A binder at this site has to pair with an exposed β-strand, cover the greasy side chains around it, and accommodate the charged residues of neighbouring helices. The target is RPABC1, a subunit shared by RNA polymerases I, II and III in amniotes, and the binder is a 94-residue minibinder.

Target sequence: MDDEEETYRLWKIRKTIMQLCHDRGYLVTQDELDQTLEEFKAQFGDKPSEGRPRRTDLTVLVAHNDDPTDQMFVFFPGGCPAGA

Starting binder: QEDYYYEFIFIFKINGKTVIVEFEIDKDGKVTIYIYNDDDIEEYEGEIKSKSLYDIAYYAAKAIMEILGLKNYDVIIIYDKDTDDYIVIIYKIQ

Backbone model:
Amino acid sequence: MDDEEETYRLWKIRKTIMQLCHDRGYLVTQDELDQTLEEFKAQFGDKPSEGRPRRTDLTVLVAHNDDPTDQMFVFFPGGCPAGA
Amino acid sequence: QEDYYYEFIFIFKINGKTVIVEFEIDKDGKVTIYIYNDDDIEEYEGEIKSKSLYDIAYYAAKAIMEILGLKNYDVIIIYDKDTDDYIVIIYKIQ
């Protein structure tokens, strides 16, 4: 998968997750919900093969609107198994 | 790092502090977990027999939640067949 396809995929998945968090009552700003691909590239980069973004850059941490101790953590490990 | 089978890095923000967790598993199923909290490094050891990436990611998430004291949380693993990629979601059980 080339960098352009991977960047689009990461943006699309992360955006979908933000929508799901918002639908479940977690605090997600409108800017995060409506983030365009170009805004994603400006924030995280468009060369994942070069570590822009690093997978850890994409981590999502959101707290519930009604209970700030209720947090959701979303990780994009992207590990490449040595033996797989 | 030829002793690693997988390496997962998790970043949490707990009580306003950043906690970094490095989960490593070698080819023999030996698990090592490093917790970086400010200047402290804690190490935990374990073992997993499964070679399934799903099971390994699940074990990592559950072990880390227990160590960090994230009680009443569970994990969802999302697998994308097109990219062979995993997304880990840790959430509070209602």
């Amino acid at each position: 998968m080339d960098d352009e396809e991977e960047t689009y995929r990461l943006w699309k998945i992360r955006k979908t997750i933000m929508q799901l968090c918002h639908d479940r009552g977690y605090l997600v700003t409108q800017d995060e919900l409506d983030q365009t691909l170009e805004e994603f590239k400006a924030q995280f980069g468009d060369k994942p093969s070069e570590g822009r973004p690093r997978r850890t850059d994409l981590t999502v941490l959101v707290a519930h609107n009604d209970d700030p101790t209720d947090q959701m953590f979303v990780f994009f490990p992207g590990g490449c198994p040595a033996g797989a | 790092q030829e002793d690693y089978y997988y390496e997962f890095i998790f970043i949490f923000k707990i009580n306003g502090k950043t906690v970094i967790v490095e989960f490593e598993i070698d080819k023999d199923g030996k698990v090592t977990i490093y917790i970086y909290n400010d200047d402290d490094i804690e190490e935990y050891e374990g073992e997993i027999k499964s070679k399934s990436l799903y099971d390994i990611a699940y074990y990592a998430a559950k072990a880390i939640m227990e160590i960090l004291g994230l009680k009443n949380y569970d994990v969802i693993i999302i697998y994308d067949k097109d990219t062979d990629d995993y997304i880990v979601i840790i959430y509070k059980i209602q």

All structures and binding changes here come from computer prediction, with no lab measurements behind them. Each variant is compared with the parent sequence, the best design up to that point, and its edits are kept only if it improves on that parent. Edits always refer to the binder.

## E7P

E7P is predicted to weaken binding greatly. Binder E7, in strand 1, has no steady target contact, yet the proline variant cannot be docked with confidence. Proline lacks a backbone NH and restricts the chain's shape, so it may distort this part of the strand.

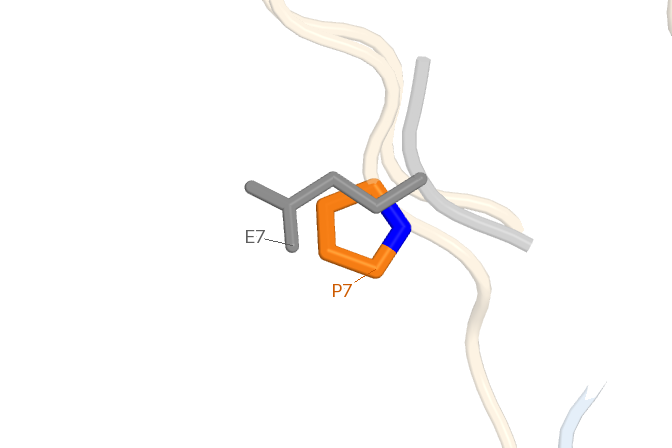
E7P overlaid on the parent's pose, with the old side chain gray and the new one orange; target residues, blue in close-ups, are too distant to appear. Each close-up shows one of several predicted models, with close polar atoms joined by dashes; the discussion ignores those that don't recur across predictions.

## I9E

With I9E, the binder is predicted to bind more weakly. Binder I9, in strand 1, rests against target T56. Glutamate keeps that contact and adds a salt bridge to target R54, but binder T83 loses its hydrogen bond and binder D85 its salt bridge, both to target R9. The new ion pair apparently does not repay the disturbance elsewhere.

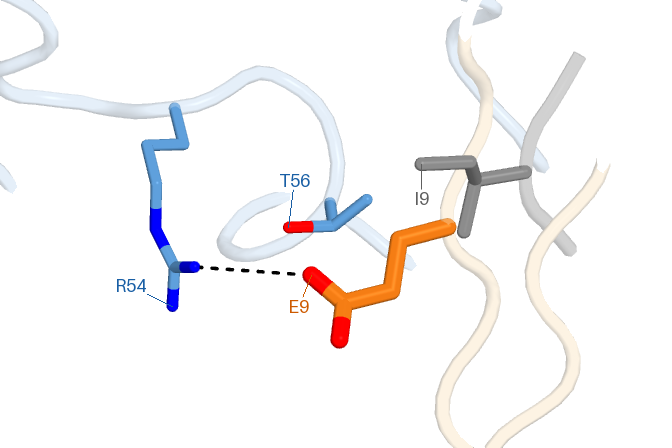
I9E beside target R54 and T56.

## I87P

I87P is predicted to weaken binding sharply. Binder I87, in strand 6, nestles against target I13, I17 and F76, and with proline there is no reliable docked structure. The edit probably both removes hydrophobic packing and bends the strand that pairs with the target.

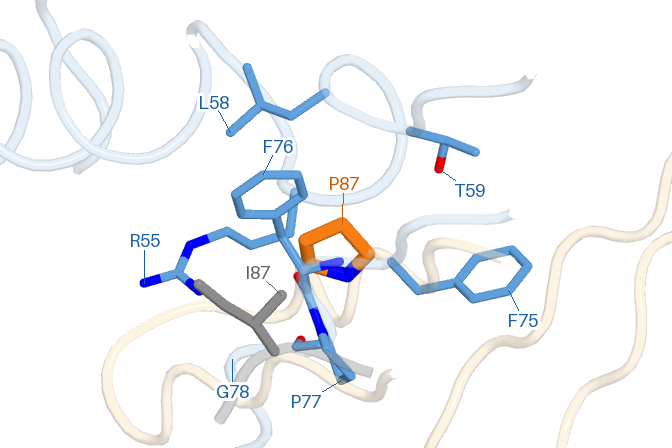
I87P overlaid on the parent's pose, near target F75, F76 and P77.

## I11P+I14L

I11P+I14L leaves predicted binding about the same. In strand 1, binder I11 only grazes target T56, T59 and F75, and proline grazes target L61 instead. Binder position 14 has no steady contact with either side chain. Binder Y5 loses its backbone hydrogen bond to target A82, and binder Y6 its packing on target P81, which suggests that these contacts contribute little.

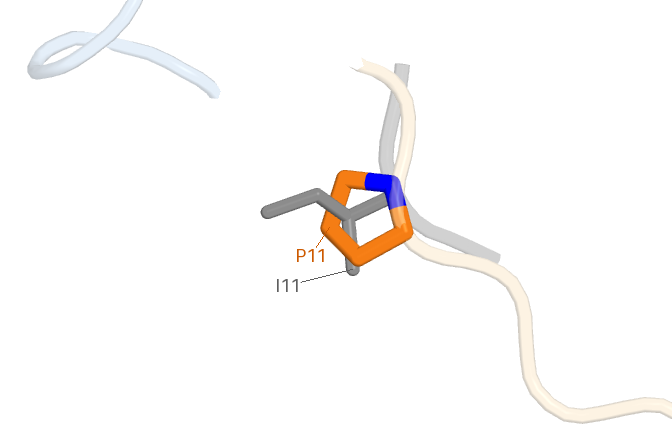
I11P, with the old binder overlaid on the new pose and no target residue close enough to draw.

## Y5H+F12N

Y5H+F12N is predicted to bind much more weakly, and its placement on the target is uncertain. Binder Y5 bonds to target A82 through its backbone, which histidine could also do. Binder F12, in strand 1, lies against target F73 and F75, rings that a small polar asparagine would cover poorly. F12N is the likelier cause, though the pair does not isolate it.

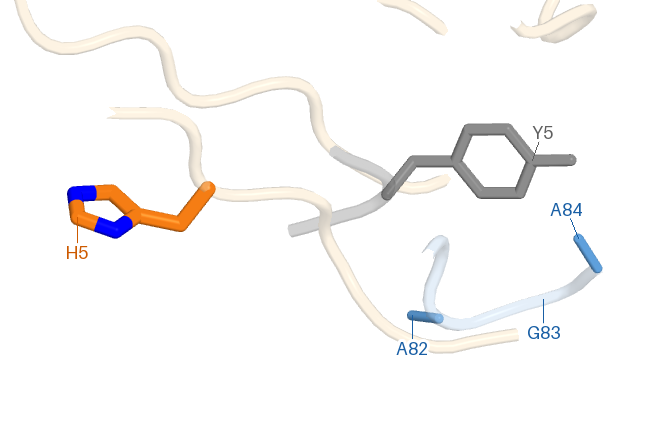
Y5H overlaid on the parent's pose, near target A82, G83 and A84.

## F12L+L70A

F12L+L70A brings a large predicted weakening of binding, with no dependable pose. Leucine keeps binder position 12 hydrophobic but offers no aromatic face to target F73 and F75. Alanine shortens binder L70, a loop residue that brushes target F73. Either edit, or both, may leave this patch underpacked.

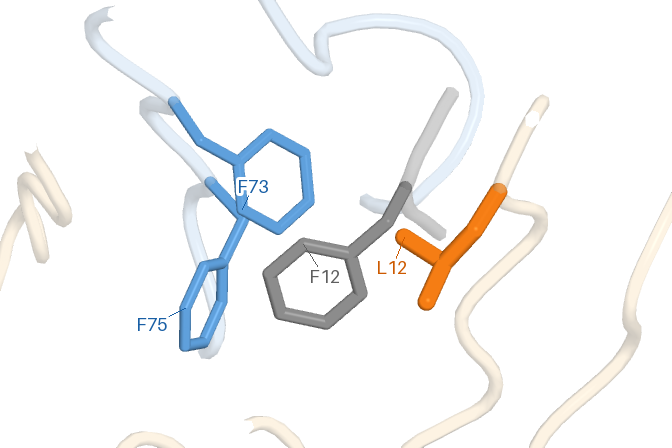
F12L beside target F73 and F75.

## L70F+Y73V

L70F+Y73V is predicted to weaken binding severely, leaving the docking unresolved. Binder Y73, in strand 5, hydrogen-bonds to the backbone of target T69, and valine has neither its reach nor its hydroxyl. Phenylalanine at binder position 70 adds bulk near target F73 and could crowd it. The two effects cannot be separated.

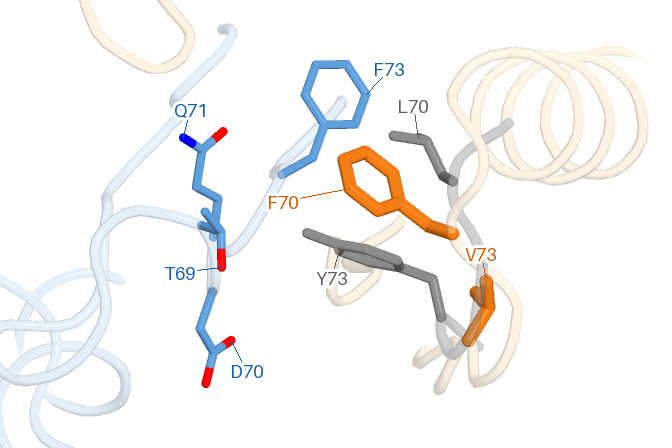
L70F and Y73V with target T69, D70, Q71 and F73.

## I11M

I11M makes no appreciable difference to predicted binding. Isoleucine lightly touches target T56, T59 and F75, and methionine is just as loosely engaged with target T59, L61 and F75. Since proline is also accommodated, binder position 11 seems to ask little of its side chain.

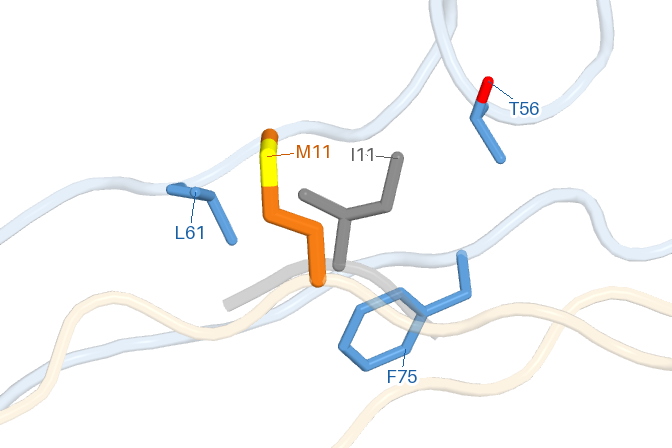
I11M near target T56, L61 and F75.

## I89S+Y91Q

With I89S+Y91Q, the binder is predicted to bind far more weakly and finds no convincing position. In strand 6, binder I89 packs against target M72 and V74, while binder Y91 also covers target M72. Both replacements are smaller and more polar, and probably leave this nonpolar surface poorly buried.

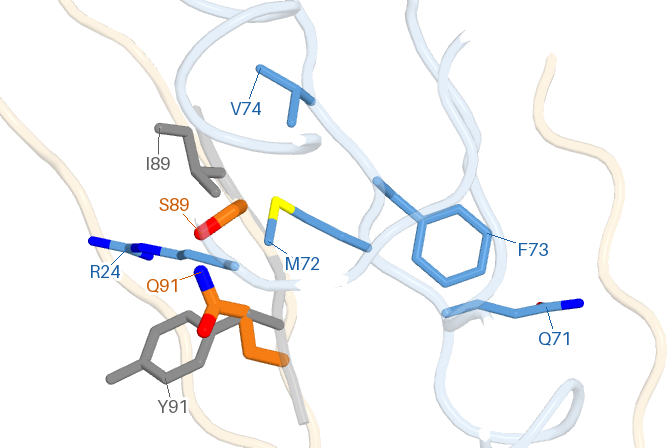
I89S and Y91Q near target R24, M72, F73 and V74.

## I89D

I89D alone is predicted to weaken binding greatly, and no trustworthy complex emerges. Aspartate would put a charge where isoleucine meets target M72 and V74. Stripping water from a carboxylate is costly, and aspartate also favors strands less than isoleucine does. Either could explain the sensitivity of binder position 89.

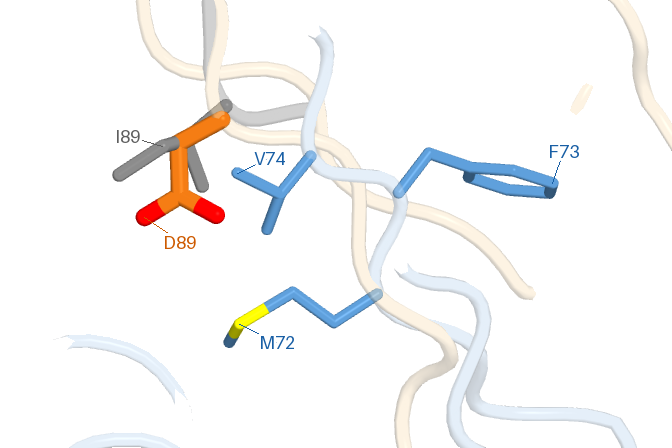
I89D overlaid on the parent's pose, beside target M72, F73 and V74.

## F12R

F12R is predicted to bind much more weakly, without a settled pose. Arginine can stack on aromatic rings, but this flexible, charged side chain apparently cannot replace binder F12 between target F73 and F75. This single edit shows that position 12 matters by itself, consistent with the paired asparagine and leucine variants.

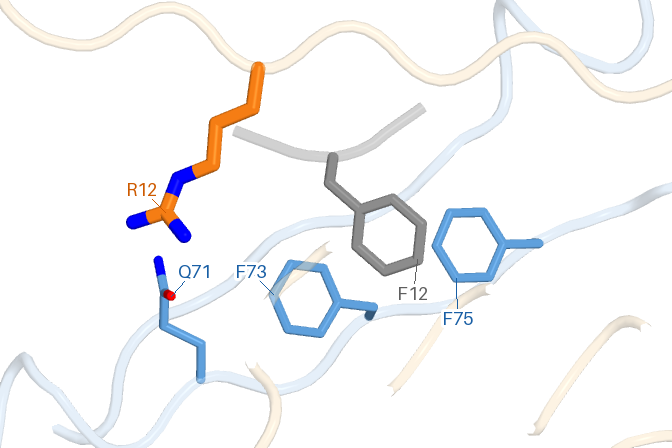
F12R overlaid on the parent's pose, near target Q71, F73 and F75.

## Y6M+I89L

Y6M+I89L is predicted to weaken binding markedly, and the binder cannot be placed reliably. Binder Y6 leans on target P81, a contact that I11P+I14L gives up harmlessly. Suspicion therefore falls on binder position 89, where leucine branches differently from isoleucine and may fit target M72 and V74 less well. A contribution from Y6M remains possible.

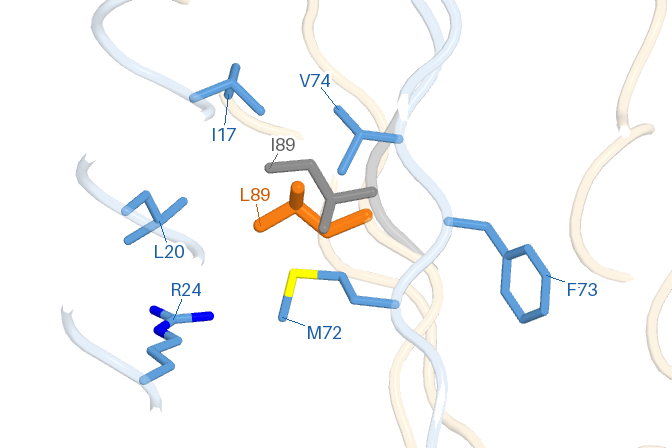
I89L among target I17, L20, R24, M72, F73 and V74.

## T83S+I93K

T83S+I93K is predicted to strengthen binding and becomes the parent sequence. Binder T83, in a loop, touches target M1 and R9 and hydrogen-bonds to R9, whereas serine keeps only the packing against R9. Binder position 93, also in a loop, has no steady contact before or after. The contacts do not explain the gain, and neither edit can be credited alone.

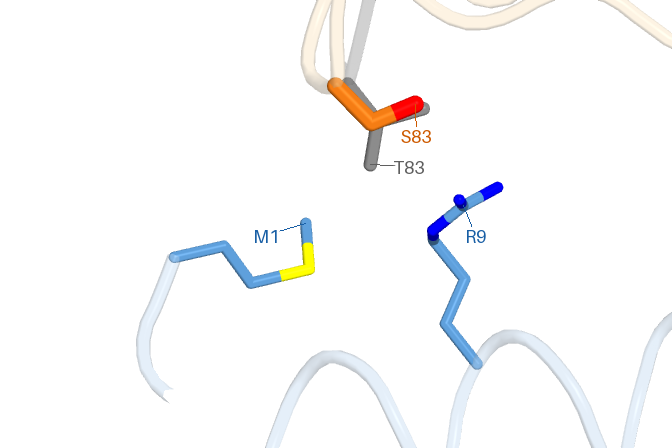
T83S beside target M1 and R9.

## Y86F

With Y86F, the binder is predicted to bind much more tightly, and this variant becomes the parent sequence. Binder Y86, in strand 6, only skims target residues F75 through G79, while phenylalanine packs against target P77 and G78. Binder F10 also gains contact with target P77, although binder Y6 leaves target P81. Removing the hydroxyl plausibly lets the ring settle closer to the loop, where proline offers a good surface for aromatic packing.

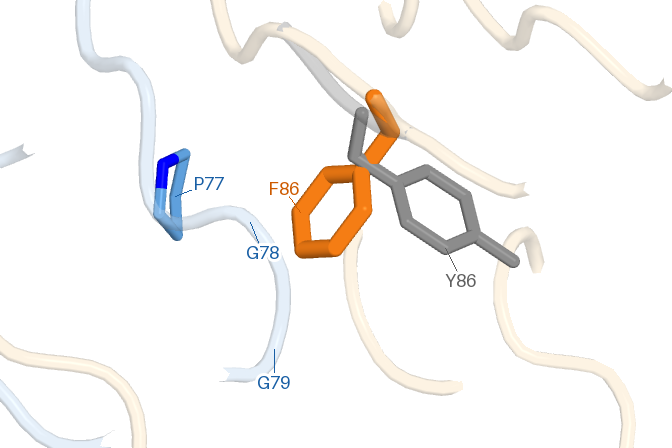
Y86F beside target P77, G78 and G79.

## F10N+I87W

F10N+I87W is predicted to weaken binding heavily and yields no credible docked arrangement. Asparagine removes the ring that binder F10 lays on target F75 and P77. Tryptophan may be too large for the space binder I87 fills against target I13, I17 and F76. Either could account for the loss.

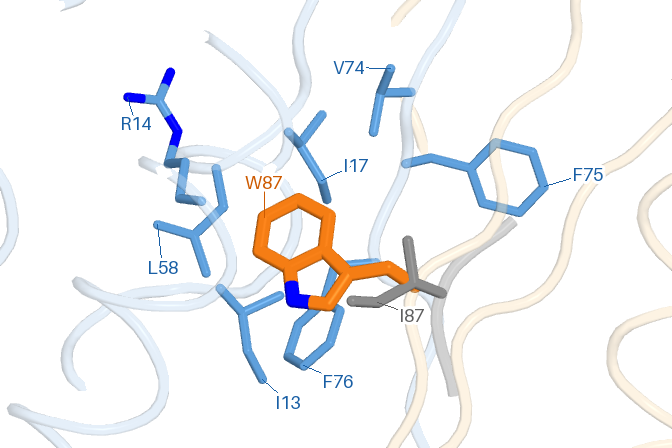
I87W among target I13, I17, V74 and F76.

## D85T

D85T is predicted to bind far more weakly. Binder D85, in strand 6, forms salt bridges with target R9 and R55, despite lying near the like-charged target E6. Neutral threonine merely brushes target L10, R55 and F76. Binder D80 gains contact with target I13, but binder F10 leaves target P77, and binder F86 leaves target P77 and G78. The carboxylate seems both to satisfy the arginines and to keep the nearby rings seated.

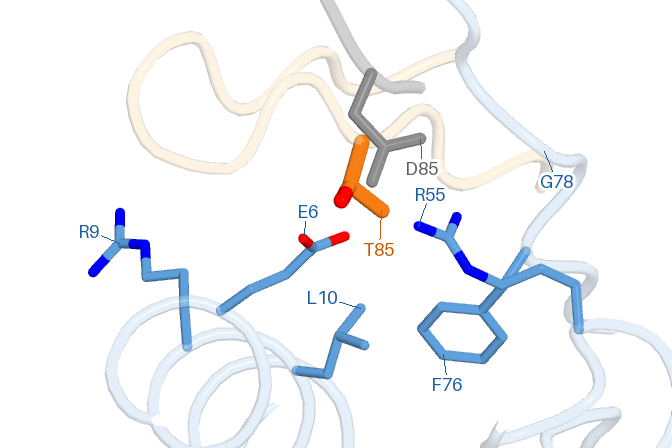
D85T near target E6, R9, L10, R55 and F76.

## E7R+L70K

E7R+L70K is predicted to weaken binding substantially. Binder position 7 has no steady target contact with either side chain, and lysine at binder position 70 loses leucine's light touch on target F73. These small contact changes do not explain so large a drop. The added positive charge or an effect on the binder's own fold may be involved.

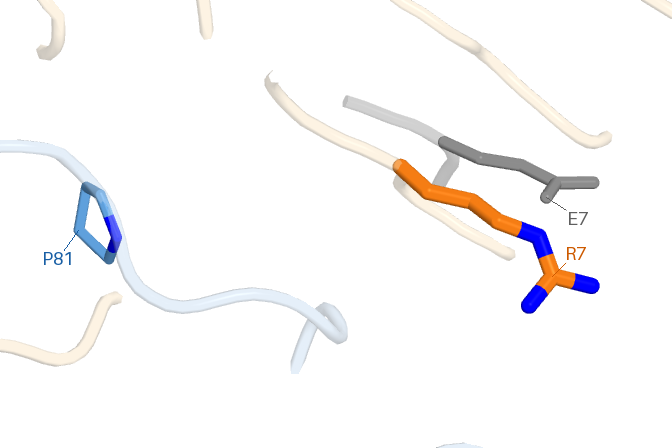
E7R near target P81.

## The resulting design

The best design overall carries T83S+Y86F+I93K. It is predicted to bind much more tightly than the starting binder, with a confidently modelled interface.

Final binder: QEDYYYEFIFIFKINGKTVIVEFEIDKDGKVTIYIYNDDDIEEYEGEIKSKSLYDIAYYAAKAIMEILGLKNYDVIIIYDKDSDDFIVIIYKKQ

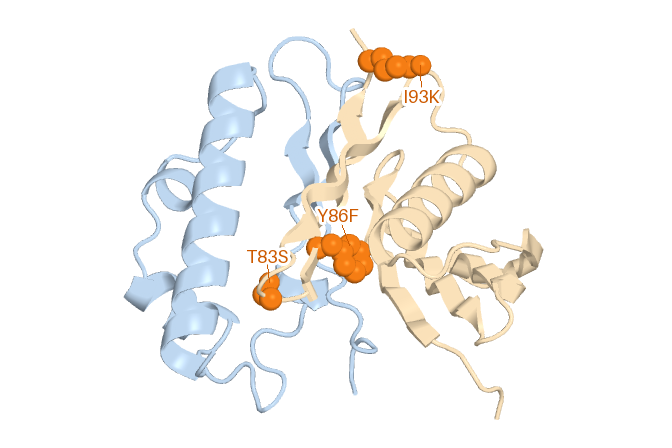
The final complex, with the target pale blue, the binder pale orange, and side chains that differ from the start as orange spheres.

## What this target wants

The predictions favor an intact strand 6, with binder V88 and I90 pairing through their backbones with target F75 and F73. Around this pairing they favor closely fitted hydrophobic side chains: binder I87 against target I13, I17 and F76, binder I89 against target M72 and V74, and binder F12 against target F73 and F75. At binder position 86, phenylalanine is clearly preferred to tyrosine for packing on target P77 and G78.

The predictions also favor aspartate at binder position 85, facing target R9 and R55, with binder D80 pairing with target R9 as well. Binder F10, L70, Y73 and Y91 are worth keeping, though they are changed only alongside other edits. Binder S83 and K93 are supported only as a pair, while position 11 appears permissive.

The edits to avoid are proline at binder positions 7 and 87, charge at 12 and 89, glutamate at 9, and removal of the charge at 85. Even swaps between hydrophobic residues at 12, 87 and 89 deserve caution, since each variant containing one is predicted to bind much more weakly.